Engineer: The target is an ASCH domain-containing protein from Bacillaceae: MEHTMRLNETPFYSMKSGRKKVEVRLNDEKRRRVKVGDTITFTKIPEGNETLTVEVISLKQYSSFKEMYENIPASDFDAVGSSIGEMVEQTYQIYSPEKEKEWGTLAIIIRLMDGKSHKY

The starting design is a 66-residue minibinder: SLSREEQVRYLREVAKLAEPEYEYALKILIKRGGSFAAGIRFLRDAAQSEGNPELAAAVRELEALQ

Modelled complex:
């Protein structure tokens, strides 16, 4: 199936370049609808003027972002050189520890698709 | 008329009703010097995208302050 999501500018460009191979989310009700083989179209925010479409290759659930980052190479997040603690701290700028505890986390392993980006 | 500090406070309070990605993106917009009108427009677009009537109502209150 086809999903739509929003992605902040820095990770958007990292994903567009092929460096970021894994997207990080809370495993909330909307994310629990995502299945392997589905597509996701990301809109870059705050600008809203560019999109990127990916295929979902794999899904991995973790109770915490710390556990996720311990189990997936930093290179797949485009975070080589960052400690796990730094990665968790940065993630908490977006997703609170309270929501992490409530929903758990989801790693979405993606592959870029042909015609992957559209700019308005 | 509202001061910049009041504008930022109102925008941030309303943004708490949005999904986390939108709330974070609003903080970036404010940090880059985005106007009160641009922040309101961003939150209006977020409310439409989320289908979030509580956020939409809060955005209308912000629009009344322009």
């Amino acid at each position: 199936m086809e999903h739509t999501m929003r992605l902040n500018e820095t990770p958007f460009y990292s994903m567009k370049s092929g460096r970021k191979k894994v997207e990080v989310r809370l495993n909330d009700e909307k994310r629990r609808r995502v299945k392997v083989g589905d597509t996701i179209t990301f809109t870059k925010i705050p600008e809203g003027n560019e999109t990127l479409t990916v295929e979902v290759i794999s899904l991995k659930q973790y109770s915490s972002f710390k556990e996720m980052y311990e189990n997936i190479p930093a290179s797949d997040f485009d975070a080589v050189g960052s400690s796990i603690g730094e990665m968790v701290e940065q993630t908490y700028q977006i997703y609170s520890p309270e929501k992490e505890k409530e929903w758990g986390t989801l790693a979405i392993i993606i592959r870029l698709m042909d015609g992957k980006s559209h700019k308005y | 008329s509202l001061s910049r500090e009041e504008q930022v406070r109102y925008l941030r309070e309303v943004a708490k009703l949005a999904e986390p990605e939108y709330e974070y993106a609003l903080k970036i917009l404010i940090k880059r010097g985005g106007s009160f009108a641009a922040g309101i427009r961003f939150l209006r677009d977020a409310a439409q995208s989320e289908g979030n009537p509580e956020l939409a109502a809060a955005v209308r209150e912000l629009e009344a302050l322009q």

Where do they meet?

Analyst: Binder helices 2 and 3 lie against a surface of mixed chemistry. The target offers nonpolar patches at Ile45 and Pro46 and at Ile94 and Tyr95, positive charges at Arg6 and Arg25, negative charges at Glu9 and Glu47, and the polar Asn8 and Gln93. All structures and binding changes here come from a model's predictions of each variant's interface, not from measurement.

Engineer: Binder Ser49, in helix 3, hydrogen-bonds to target Arg6. If p.Ser49Asp is the only difference from the start, does predicted binding remain the same?

Analyst: No, it is predicted to increase. Asp49 rests against Arg6 and forms a salt bridge with it, so a full negative charge probably suits the arginine better than a neutral hydroxyl does. This candidate becomes the running best.

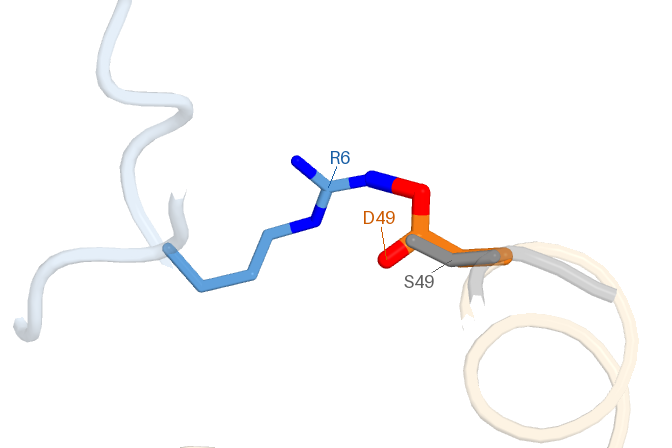
The p.Ser49Asp mutation beside target Arg6, with the old side chain gray, the new one orange and the target residue blue. Dashes in these pictures mark polar contacts in a single prediction; the text follows the consensus of the predictions, so the two can differ.

Engineer: Binder Arg32, in helix 2, forms salt bridges with target Glu9 and Glu47. Describe the change in predicted affinity from p.Arg32Glu.

Analyst: Predicted affinity falls, so Arg32 stays. Glu32 finds no lasting partner, and the target's glutamates likely repel it. Packing also disappears between binder Ala25 and target Pro46, and between binder Asp49 and target Arg6.

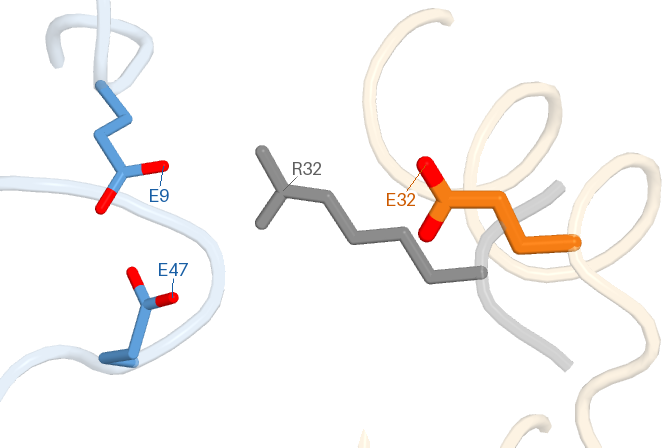
The p.Arg32Glu mutation with target Glu9 and Glu47.

Engineer: Binder Asp45, in helix 3, has no consistent contact with the target. Give me a call on p.Asp45Glu: keep, cut, or indifferent?

Analyst: Indifferent; modelled binding is about flat. The longer glutamate carries the same charge and still doesn't engage the target. The running best retains Asp45.

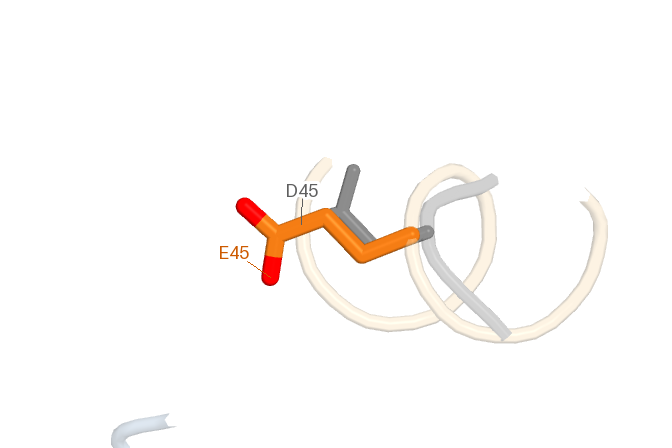
The p.Asp45Glu mutation, with no target residue near enough to draw.

Engineer: Binder Tyr24, in helix 2, lies against target Asn8, Gln93 and Ile94. Does p.Tyr24Phe reduce predicted affinity?

Analyst: No, it leaves predicted affinity roughly as is. Phenylalanine covers the same residues, suggesting that the ring matters more than its hydroxyl. Tyr24 stays.

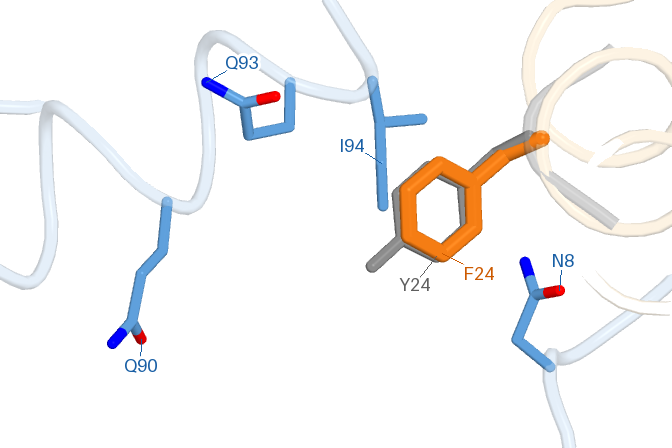
The p.Tyr24Phe mutation among target Asn8, Gln90, Gln93 and Ile94.

Engineer: Binder Asp49 leans on target Arg6 and pairs with its charge. With p.Asp49Thr as the only change to the running best, is binding expected to stay the same?

Analyst: No, it is expected to decrease. Thr49 still touches Arg6, but a hydrogen bond replaces the salt bridge. Serine and threonine both trail aspartate, which points to charge as the useful feature. Asp49 remains.

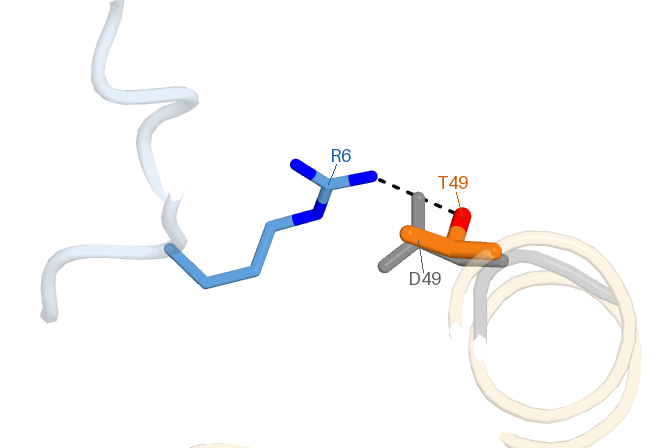
The p.Asp49Thr mutation next to target Arg6.

Engineer: Binder Tyr22, in helix 2, hydrogen-bonds to target Arg6 and presses against both it and Ile45. What happens to predicted affinity with p.Tyr22Thr?

Analyst: Predicted affinity rises sharply, making this the running best. Thr22 gives up the packing but keeps a hydrogen bond to Arg6. Binder Glu19 gains a salt bridge to target Lys30, and binder Glu21 a backbone hydrogen bond to target Asn8, while binder Asp49 stops packing against Arg6. Removing the bulky ring may let the binder settle into a better fit.

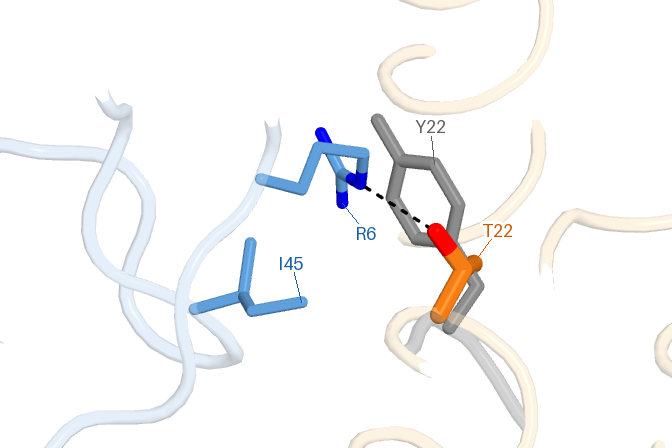
The p.Tyr22Thr mutation with target Arg6 and Ile45.

Engineer: Binder Thr22 now has that hydrogen bond to target Arg6. Your call on p.Thr22Gln: keep, cut, or indifferent?

Analyst: Cut; predicted binding is far worse. The candidate cannot be placed reliably on the target, so there are no new contacts to interpret. Taken with tyrosine, it suggests that longer side chains fit poorly here.

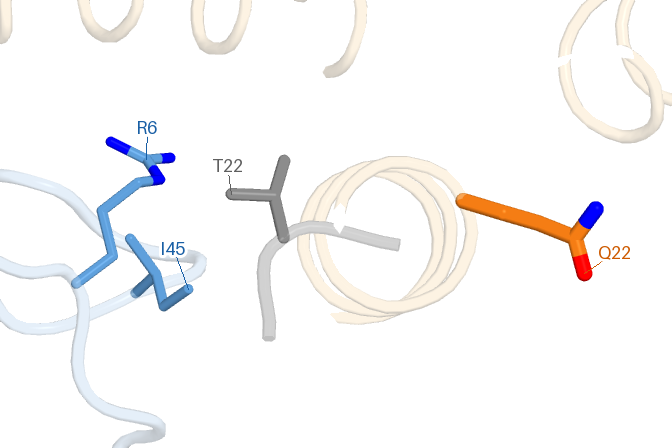
The p.Thr22Gln variant laid onto the earlier design's pose, with target Arg6 and Ile45.

Engineer: Binder Ala58, in helix 4, makes no sustained target contact. Does p.Ala58Glu lower computed affinity?

Analyst: No, computed affinity is essentially unchanged. Glu58 has no target partner either, which is presumably why the added charge matters little. Ala58 stays.

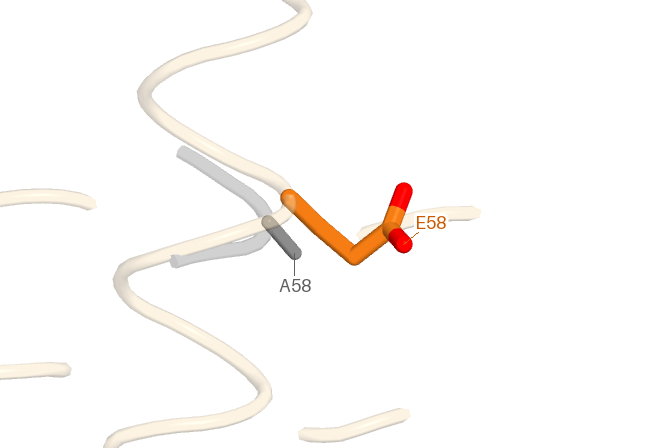
The p.Ala58Glu mutation, with no target residue within drawing range.

Engineer: In the running best, binder Arg32 has a salt bridge to target Glu9 alone. If p.Arg32Pro is the sole difference, does predicted binding hold?

Analyst: No, it is predicted to decrease. Pro32 loses the salt bridge and gains nothing in its place. Proline also lacks a backbone amide hydrogen and may disturb helix 2, though losing the positive charge could explain both substitutions here. Arg32 is retained.

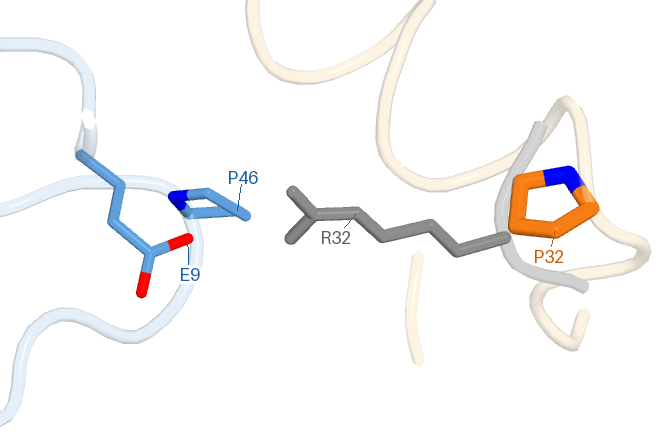
The p.Arg32Pro mutation with target Glu9 and Pro46.

Engineer: Binder Ala46, in helix 3, only grazes target Arg6. Describe the predicted effect of p.Ala46Ser.

Analyst: Predicted affinity holds about steady. Ser46 adds a hydrogen bond to Arg6, but that may only repay the cost of taking its hydroxyl out of water. The mutation isn't carried forward.

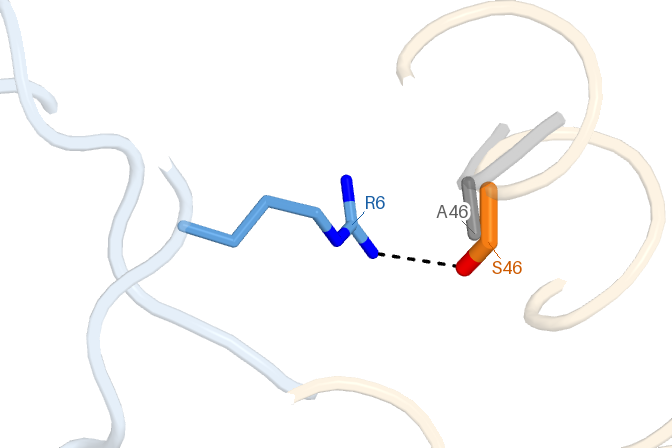
The p.Ala46Ser mutation beside target Arg6.

Engineer: Binder Asp45 now just brushes target Arg6. Keep, cut, or indifferent on p.Asp45Tyr?

Analyst: Cut; modelled binding worsens. Tyr45 makes no persistent target contact, and binder Arg32 even regains its salt bridge to target Glu47, so the contacts don't explain the drop. Since glutamate is tolerated in the earlier candidate, a negative charge near Arg6 may help at a distance.

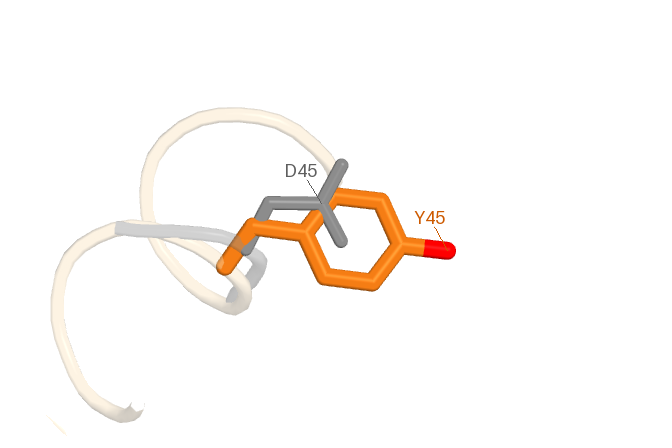
The p.Asp45Tyr mutation, with no target residue close enough to show.

Engineer: Binder Phe42, in helix 3, sits on target Ile45 and Pro46. Does p.Phe42His reduce predicted affinity?

Analyst: No, it raises predicted affinity, and His42 joins the running best. Histidine keeps that packing and adds a hydrogen bond to target Arg6. A smaller, polar ring plausibly suits this border between a nonpolar patch and a charged side chain.

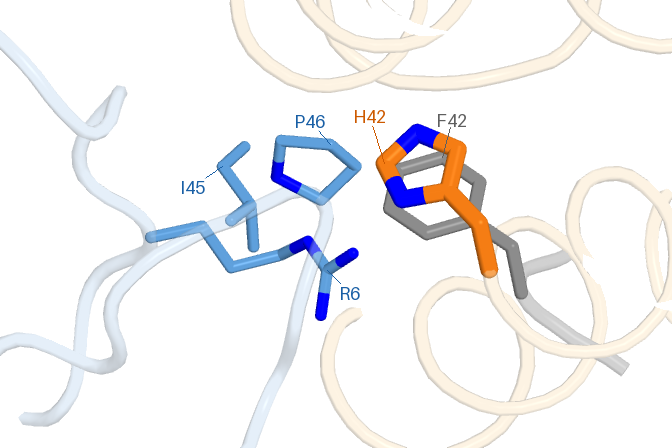
The p.Phe42His mutation with target Arg6, Ile45 and Pro46.

Engineer: Binder Pro20, at the start of helix 2, nestles against target Ile94 and Tyr95. With only p.Pro20Phe changed, does computed binding remain the same?

Analyst: No, computed binding decreases steeply, so Pro20 stays. Phe20 touches the same residues plus target Leu26 and Lys99, and binder Ala46 now rests on target Arg6. These extra contacts don't account for the loss. Proline's compact, rigid ring may set the start of the helix in a way a large aromatic cannot.

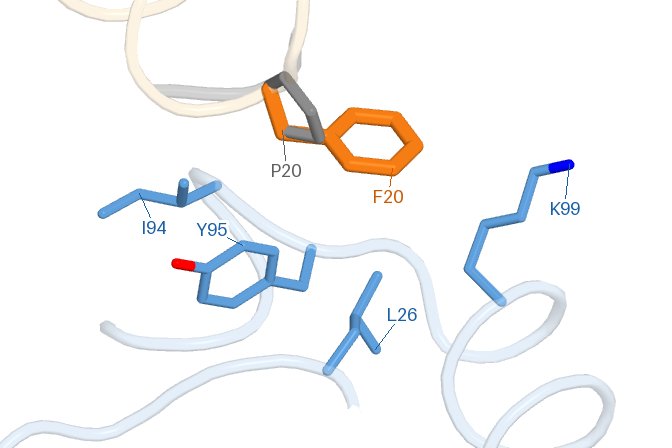
The p.Pro20Phe mutation among target Leu26, Ile94, Tyr95 and Lys99.

Engineer: Binder Tyr24 still covers target Asn8, Gln93 and Ile94, and now hydrogen-bonds to target Gln90. How does predicted affinity change with p.Tyr24Gln?

Analyst: Predicted affinity falls. Gln24 hydrogen-bonds to Asn8 and touches Ile94, but loses Gln90 and Gln93. A flexible amide probably cannot replace the ring's broad packing surface. The running best keeps Tyr24.

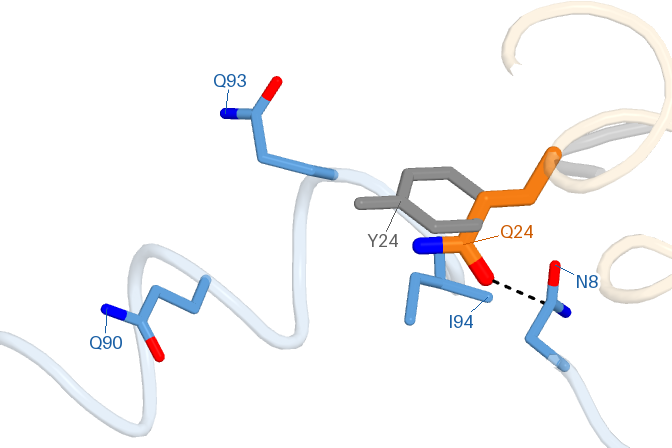
The p.Tyr24Gln mutation with target Asn8, Gln90, Gln93 and Ile94.

Engineer: Given that binder Tyr24 now bonds to target Gln90 as well as packing, what is the call on p.Tyr24Phe in this background: keep, cut, or indifferent?

Analyst: Indifferent; predicted binding is again about flat. Phe24 drops the Gln90 bond but still lies against target Asn8, Gln93 and Ile94, strengthening the inference that the ring does the work. Tyr24 remains.

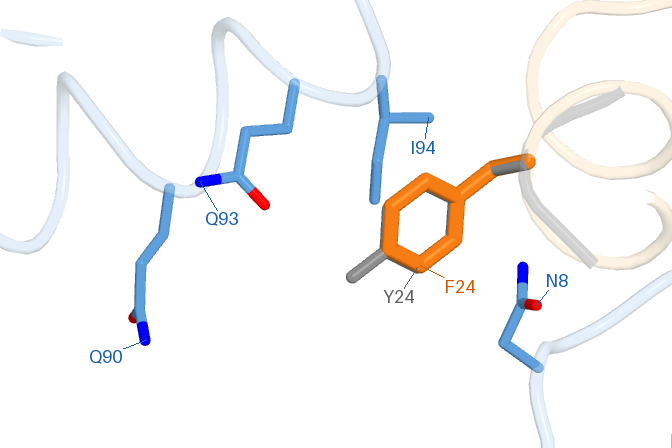
The p.Tyr24Phe mutation in this background, with target Asn8, Gln90, Gln93 and Ile94.

Engineer: Back to binder Pro20, against target Ile94 and Tyr95. Does p.Pro20Trp reduce modelled affinity?

Analyst: Yes, it greatly reduces modelled affinity, and Pro20 is kept. No trustworthy bound arrangement emerges, so the new contacts are unknown. As with phenylalanine, added bulk or lost backbone rigidity could be responsible.

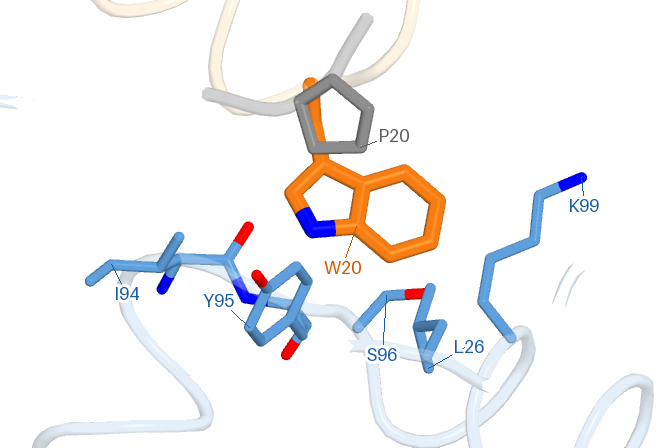
The p.Pro20Trp mutation with target Leu26, Ile94, Tyr95, Ser96 and Lys99.

Engineer: Binder Thr22 hydrogen-bonds to target Arg6. If p.Thr22Asp is the only difference from the running best, does predicted binding stay level?

Analyst: No, it is predicted to increase, and this candidate becomes the running best. Asp22 packs against Arg6 and forms a salt bridge with it, likely helping by adding charge while staying short. Binder Glu50 also gains a salt bridge to target Lys30. The gain comes even though binder His42 loses its hydrogen bond to Arg6 and binder Glu19, in a loop, comes near the like-charged target Asp28.

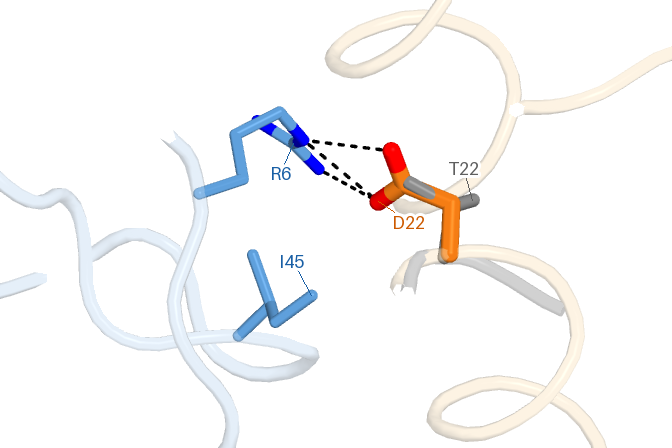
The p.Thr22Asp mutation with target Arg6 and Ile45.

Engineer: Which design is best overall?

Analyst: The one carrying p.Tyr22Asp+p.Phe42His+p.Ser49Asp, which has a confidently modelled interface and is predicted to bind far better than the start: SLSREEQVRYLREVAKLAEPEDEYALKILIKRGGSFAAGIRHLRDAAQDEGNPELAAAVRELEALQ

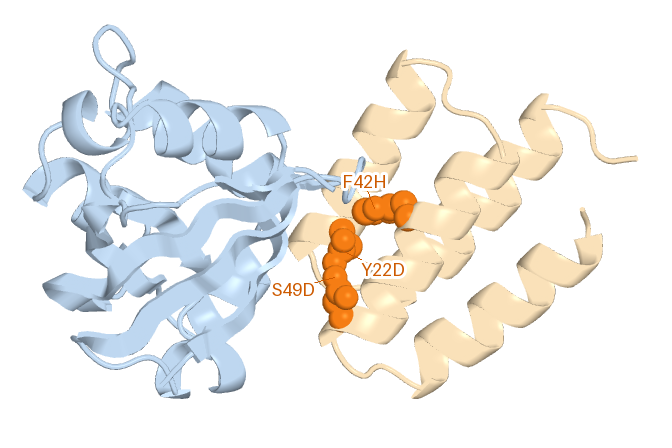
The whole final complex, with the target pale blue, the binder pale orange and the side chains that differ from the start as orange spheres.

Engineer: What does this target want from a binder?

Analyst: The predictions favor short, acidic side chains around target Arg6, specifically aspartate at binder positions 22 and 49. Size seems to matter at 22, where the large gain comes from trading tyrosine for threonine before any charge is added. They also favor histidine at 42 over target Ile45 and Pro46, proline at 20 against target Ile94 and Tyr95, an aromatic ring at 24 across target Asn8, Gln93 and Ile94, and arginine at 32 facing target Glu9.

Other binder residues contribute contacts, though no candidate varies them. Glu21 engages target Asn8, Arg25 and Tyr95, Ala25 and Leu29 cover the patch around target Pro46, and Glu50 reaches target Arg6 and Lys30.

On the binder, the predictions disfavor large aromatics at 20, longer side chains at 22, glutamine at 24, losing the positive charge at 32, tyrosine at 45, and neutral hydroxyls at 49. An extra contact alone is no assurance of better predicted binding; matching the size and charge of each spot appears to count for more.